Researcher: What is the target, and where does the binder sit?

Modeller: It is a DUF6036 family nucleotidyltransferase from Bradyrhizobium. The site comprises a largely hydrophobic strand and neighbouring helices and loops with both charged and nonpolar side chains. All structures and binding effects here are computed, not measured.

Researcher: The target sequence is: MKVQTEVDKRIVFGVAPAPEDLVVSKLARLDDRDRQFVEAIHDVRPLDIELVEQRIRETDLEPAIAERAIAYIRSLAPR

The starting 74-residue minibinder is: MKLEDLAKNARFLVVDENGKILEVKGEPASEEEKKIIIKLYKKNPERFPIFPMTKKIIKDFKKFKKIFKEIYLN

The two are predicted to dock like this:
């Protein structure tokens, strides 16, 4: 019954990832849209680059994917 | 990338009061992206702050866009 689903038998919450966690999810694929997304956020609200690196390493990504992600995110840090 | 495009690429989870994950919101989402977000939440739920959900917010992209701006661009 449609009404039952939309009325909700239970209380629901929205939970939103911290910016650095959301970014990690984008870095696994890292296509042009993912890069634009990450850079747009970083430009407005700078990401904690070292924290993103730490969270990439905590995530169970393939090593080659993790290395690519780390190299990309480090390229956004001030040098 | 404009605010509307940024909000479409954001992700958040709809959870019940027991923490069970009901849905991953955001458009479009790959299965890989979803799996990563779910894993991150399960490992570190404290890093995923709660915001109030209504039926309207769940189905209304305009309200989701406002939440995205408040969380990620402030």
């Amino acid at each position: 019954m449609k009404v039952q689903t939309e009325v909700d038998k239970r209380i629901v919450f929205g939970v939103a990832p911290a910016p650095e966690d959301l970014v990690v999810s984008k870095l696994a694929r890292l296509d042009d849209r993912d890069r634009q997304f990450v850079e747009a956020i970083h430009d407005v609200r700078p990401l904690d680059i070292e924290l993103v690196e730490q969270r990439i390493r905590e995530t169970d990504l393939e090593p080659a994917i993790a290395e690519r992600a780390i190299a990309y995110i480090r390229s956004l840090a001030p040098r | 990338m404009k605010l509307e495009d940024l909000a479409k690429n954001a992700r958040f989870l709809v959870v019940d009061e027991n923490g069970k994950i009901l849905e991953v919101k955001g458009e479009p989402a790959s299965e890989e992206e979803k799996k990563i977000i779910i894993k991150l939440y399960k490992k570190n739920p404290e890093r995923f702050p709660i915001f109030p959900m209504t039926k309207k917010i769940i189905k209304d992209f305009k309200k989701f866009k406002k939440i995205f701006k408040e969380i990620y661009l402030n």

Each step mutates the running best. I'm curious whether the first, Y41N, leaves the target bound more firmly.

Modeller: No, less firmly in the prediction. In the binder's second helix, Tyr41 rests against target Val15, which asparagine hardly reaches. A small polar side chain probably covers that hydrophobic spot poorly.

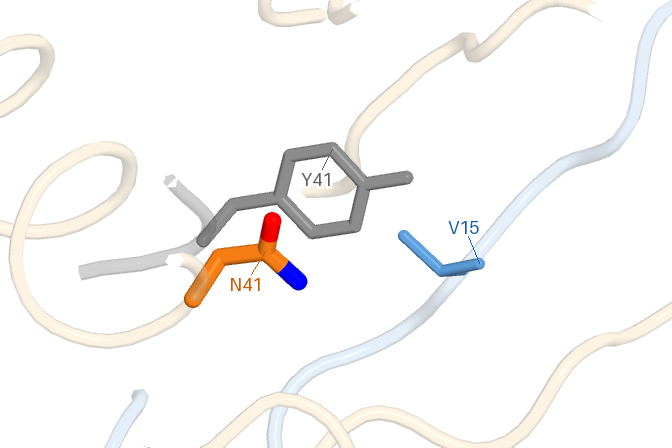
Y41N beside target Val15, with the old side chain gray, the new one orange and target residues blue. Dashes in these pictures mark polar contacts in a single prediction; the discussion ignores those that don't recur across predictions.

Researcher: Is binding preserved with P28F and P49K?

Modeller: Preserved and improved, as modelled, so both are carried forward. Binder Phe28 brushes target Arg29 from a loop where proline had no steady contact. In the binder's third strand, Lys49 retains the backbone hydrogen bond to target Ala16. These small changes don't clearly explain the gain, and neither mutation can be credited alone.

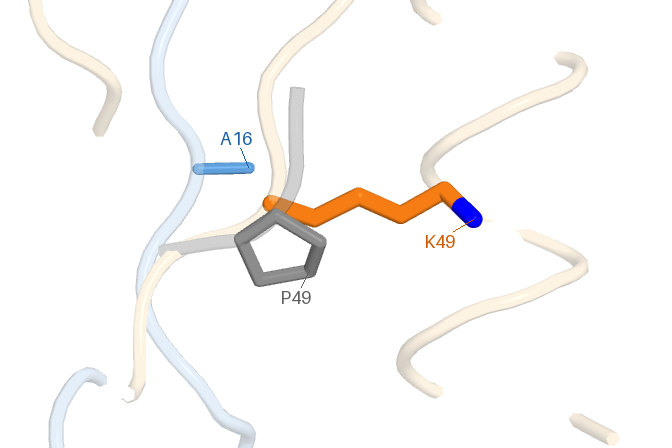
P49K beside target Ala16.

Researcher: Is binding enhanced by A10W with N74R?

Modeller: No, predicted binding is greatly diminished. Both are binder loop positions. Ala10 grazes target Leu22 and Phe37, whereas tryptophan lies against target Ala16. Binder Arg74 loses asparagine's faint contact with target Arg45. Either added bulk or charge repulsion could be responsible.

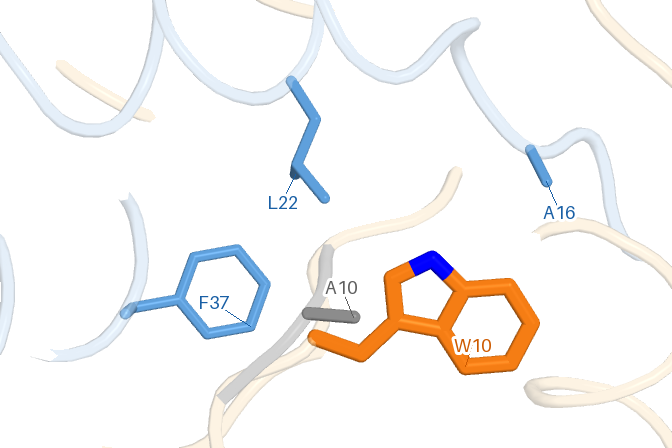
A10W with target Ala16, Leu22 and Phe37.

Researcher: Do I50M and L73W hold the target more firmly?

Modeller: No, less firmly, by prediction. On the binder's third strand, Met50 keeps target Phe13 and adds Val15. Near the binder's end, Trp73 meets target Ile41 and Val44, as leucine does. These contacts leave the decline unexplained.

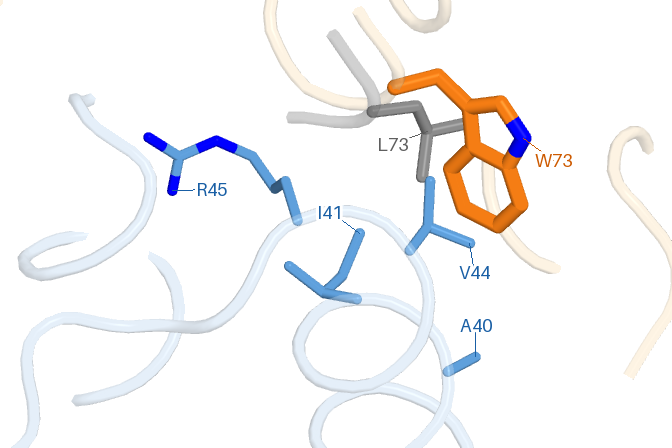
L73W with target Ala40, Ile41, Val44 and Arg45.

Researcher: Is binding preserved in the M53Y variant?

Modeller: Yes, essentially preserved in the model, and the running best stands. The binder's loop residue Met53 covers target Val12, Phe13 and Gly14. Tyrosine keeps only Phe13, so the wider coverage seems dispensable.

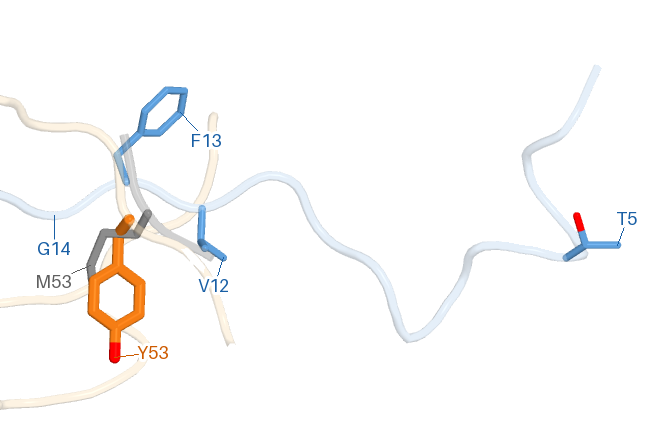
M53Y with target Val12, Phe13 and Gly14.

Researcher: Do L40Y and I50K enhance binding?

Modeller: No, computed binding falls sharply. In the binder's second helix, Tyr40 keeps leucine's contact with target Asp21 and adds a hydrogen bond, but that helix loses contacts with target Ser25 and Glu58. Binder Lys50 puts a charged side chain against target Phe13 and Val15, plausibly a poor match, though either mutation could be the cause.

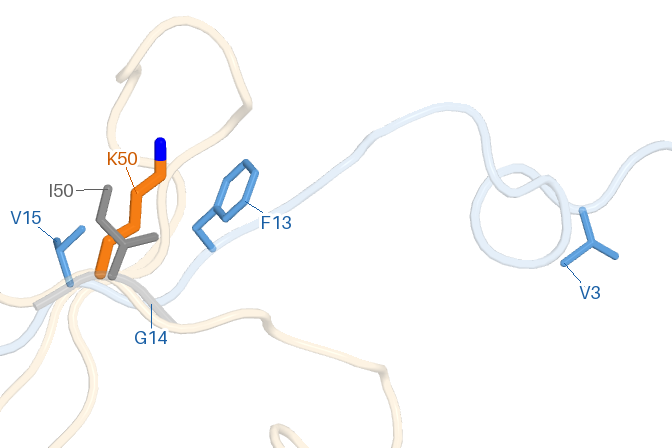
I50K with target Phe13, Gly14 and Val15.

Researcher: I wonder whether F28D with Y72H gives a firmer hold.

Modeller: No, a looser one is predicted. Binder Asp28 gives up the light touch on target Arg29, which also loses its salt bridge to binder Glu33. In the binder's fourth helix, His72 keeps tyrosine's hydrogen bond to the backbone of target Pro17 but no longer meets Pro19. Both mutations may contribute.

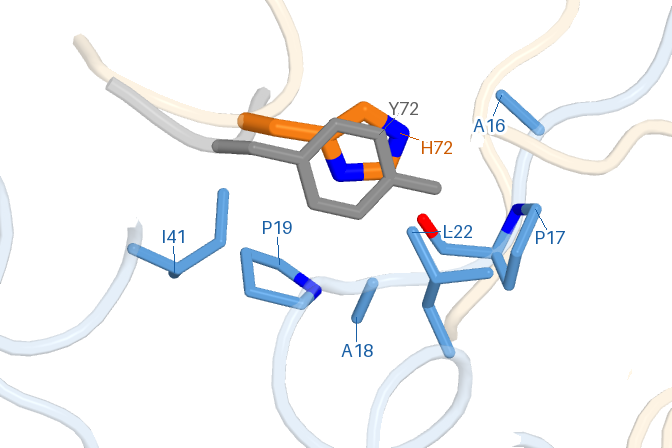
Y72H with target Pro17, Pro19 and Leu22.

Researcher: Is binding preserved with R47H and F68V?

Modeller: No, it's greatly reduced in the prediction. The binder's loop residue Arg47 forms salt bridges with target Asp21 and Glu58 and a backbone hydrogen bond with Ala18. Histidine, shorter and mostly neutral, keeps none of these. In the binder's fourth helix, Val68 loses phenylalanine's contact with target Phe37. The costs can't be separated.

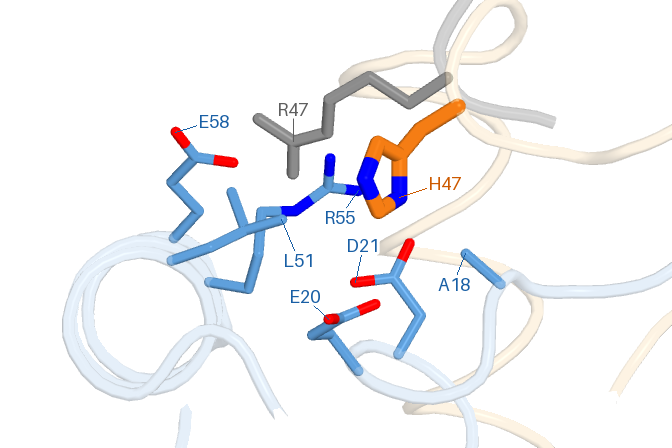
R47H with target Ala18, Asp21, Arg55 and Glu58.

Researcher: Is binding enhanced by E27W?

Modeller: No, diminished, as computed. Neither side chain at this binder loop position steadily touches the target. A backbone hydrogen bond between binder Glu17 and target Ile11 disappears, but the cause remains unclear.

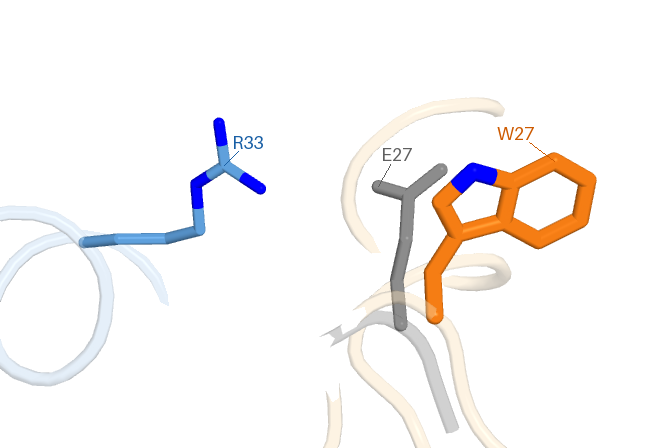
E27W with target Arg33.

Researcher: Do L40P and Y72I leave the target more firmly bound?

Modeller: No, far less firmly in the model. Binder Pro40 scarcely reaches target Asp21, and proline may distort its helix. Binder Ile72 touches target Ala16, giving up the hydrogen bond to Pro17 and the packing against Pro17, Pro19 and Leu22. Either change could be costly.

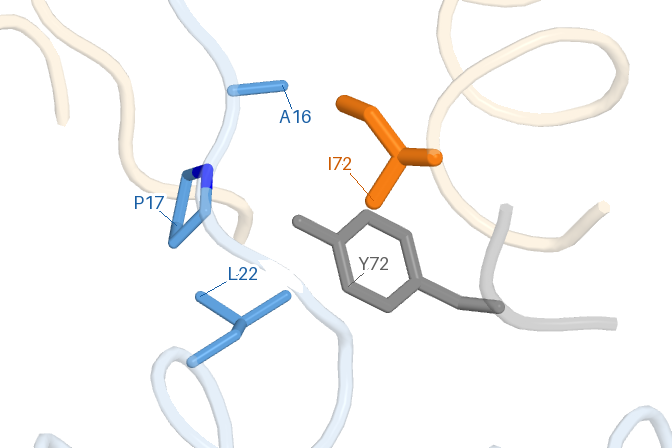
Y72I with target Ala16, Pro17 and Leu22, the old binder laid onto the new pose.

Researcher: Is binding preserved with K63T?

Modeller: Yes, predicted binding is about level, and the mutation isn't kept. Neither lysine nor threonine at this spot in the binder's fourth helix makes lasting target contact.

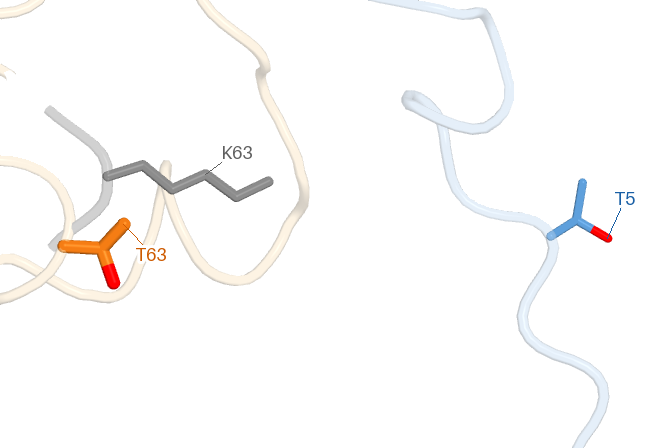
K63T with target Thr5.

Researcher: Does Y72F enhance binding?

Modeller: No, it's predicted to be greatly diminished. Without the hydroxyl, binder residue 72 loses its hydrogen bond to target Pro17, and its ring leaves Pro19 and Leu22 to lie on Ala16 and Pro17. That bond probably anchors the ring, which fits the milder decline of the variant containing histidine.

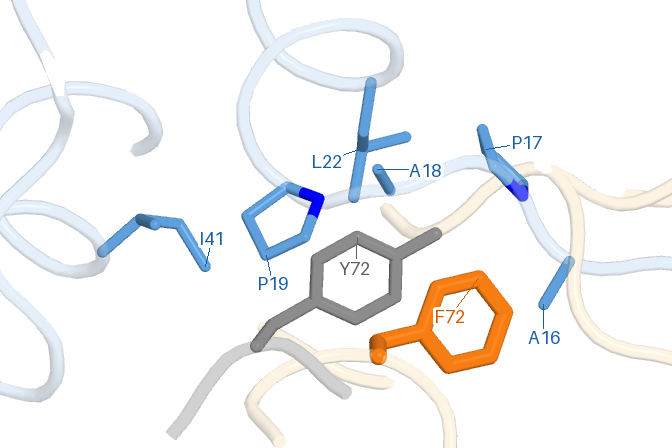
Y72F with target Ala16, Pro17, Pro19 and Leu22.

Researcher: I'm curious whether R11V holds the target more firmly than the running best does.

Modeller: Yes, more firmly by prediction, making it the new running best. The binder's loop residue Arg11 touches target Leu22 but sits near the positive Lys26 and Arg29. Valine keeps the Leu22 contact and probably relieves repulsion. Binder Phe28 and Ser30 also settle against target Arg33 and Arg29, respectively.

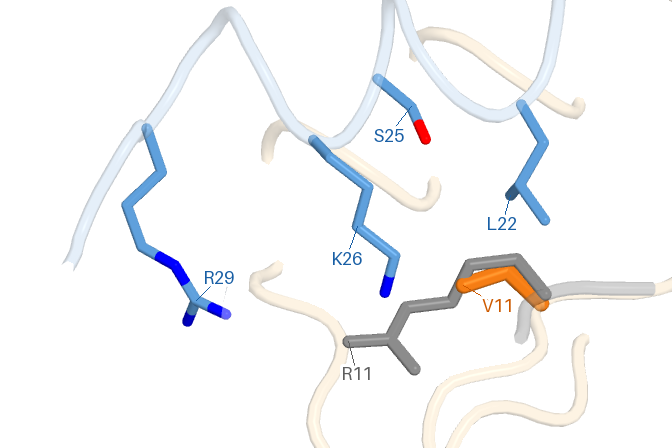
R11V with target Leu22, Ser25, Lys26 and Arg29.

Researcher: Is binding preserved with D16A and Y41F?

Modeller: No, modelled binding is much reduced. On the binder's first strand, Asp16 only skims the target, while alanine gains packing and a backbone hydrogen bond with target Ile11. Binder Phe41 keeps target Val15 and adds Phe13. Those gains don't explain the drop, though elsewhere binder Val11 loses target Leu22, and binder Asn9 its bond to target Lys26.

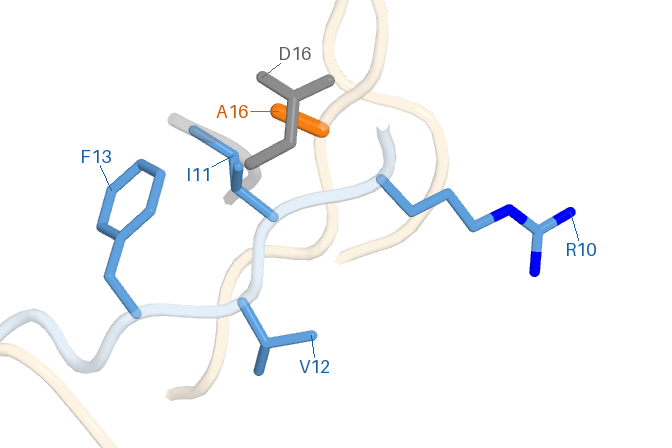
D16A with target Arg10, Ile11, Val12 and Phe13.

Researcher: Is binding enhanced by L6A with F68L?

Modeller: No, it's expected to be far weaker. Leu6, in the binder's first helix, covers target Phe37 and Ala40, while alanine reaches only Phe37. Binder Leu68 loses phenylalanine's contacts with target Phe37 and Ile41. Together, the smaller side chains probably leave this hydrophobic patch underfilled.

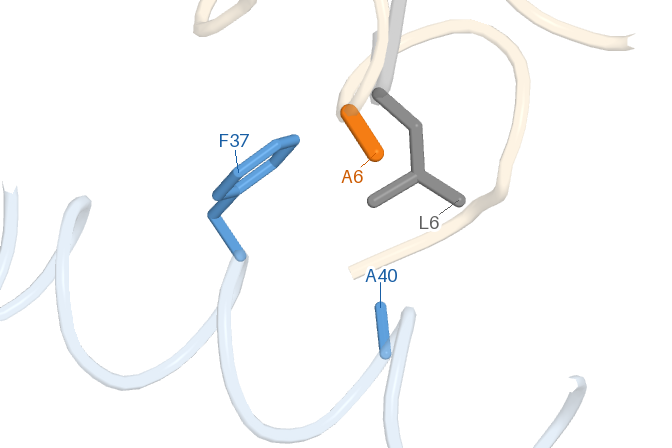
L6A with target Phe37 and Ala40.

Researcher: Does Y41F alone give a firmer hold?

Modeller: No, it's about as firm in the prediction, so tyrosine stays. Both rings rest on target Val15. Given the asparagine result, the ring seems to matter more than the hydroxyl. This also implicates D16A, alone or in combination, in the earlier pair's drop.

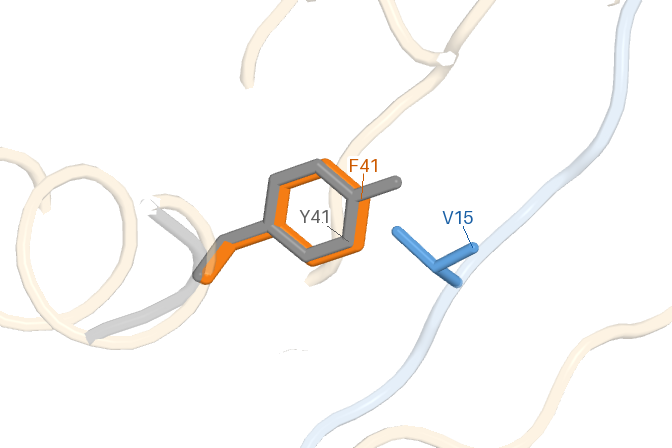
Y41F beside target Val15.

Researcher: Which design is best overall?

Modeller: The one carrying R11V, P28F and P49K, predicted to bind far better than the start, with a confidently modelled interface. Its sequence is: MKLEDLAKNAVFLVVDENGKILEVKGEFASEEEKKIIIKLYKKNPERFKIFPMTKKIIKDFKKFKKIFKEIYLN

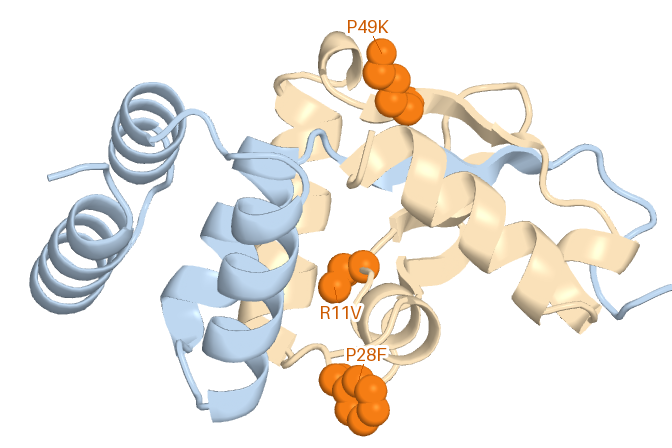
The final complex, with the target pale blue, the binder pale orange and the side chains changed by R11V, P28F and P49K as orange spheres.

Researcher: What does this target want from a binder?

Modeller: The predictions favor backbone pairing with the target strand from Phe13 to Ala16, through binder Leu13, Val15, Lys49 and Phe51. Around that, they favor a binder with an aromatic ring at 41 over target Val15, tyrosine at 72 bonding to target Pro17, and a small nonpolar residue at 11 beside target Leu22, Lys26 and Arg29.

Less certainly, since the evidence comes from paired mutations, they favor binder Arg47 against target Asp21 and Glu58, binder Leu6 and Phe68 on the patch around target Phe37, and keeping binder Asp16, Phe28, Leu40 and Ile50.

On the binder, they argue against removing the hydroxyl at 72, positive charge at 11, asparagine at 41 and tryptophan at 27, and tentatively against tryptophan at 10 or 73. Extra contacts alone don't reliably improve predicted binding.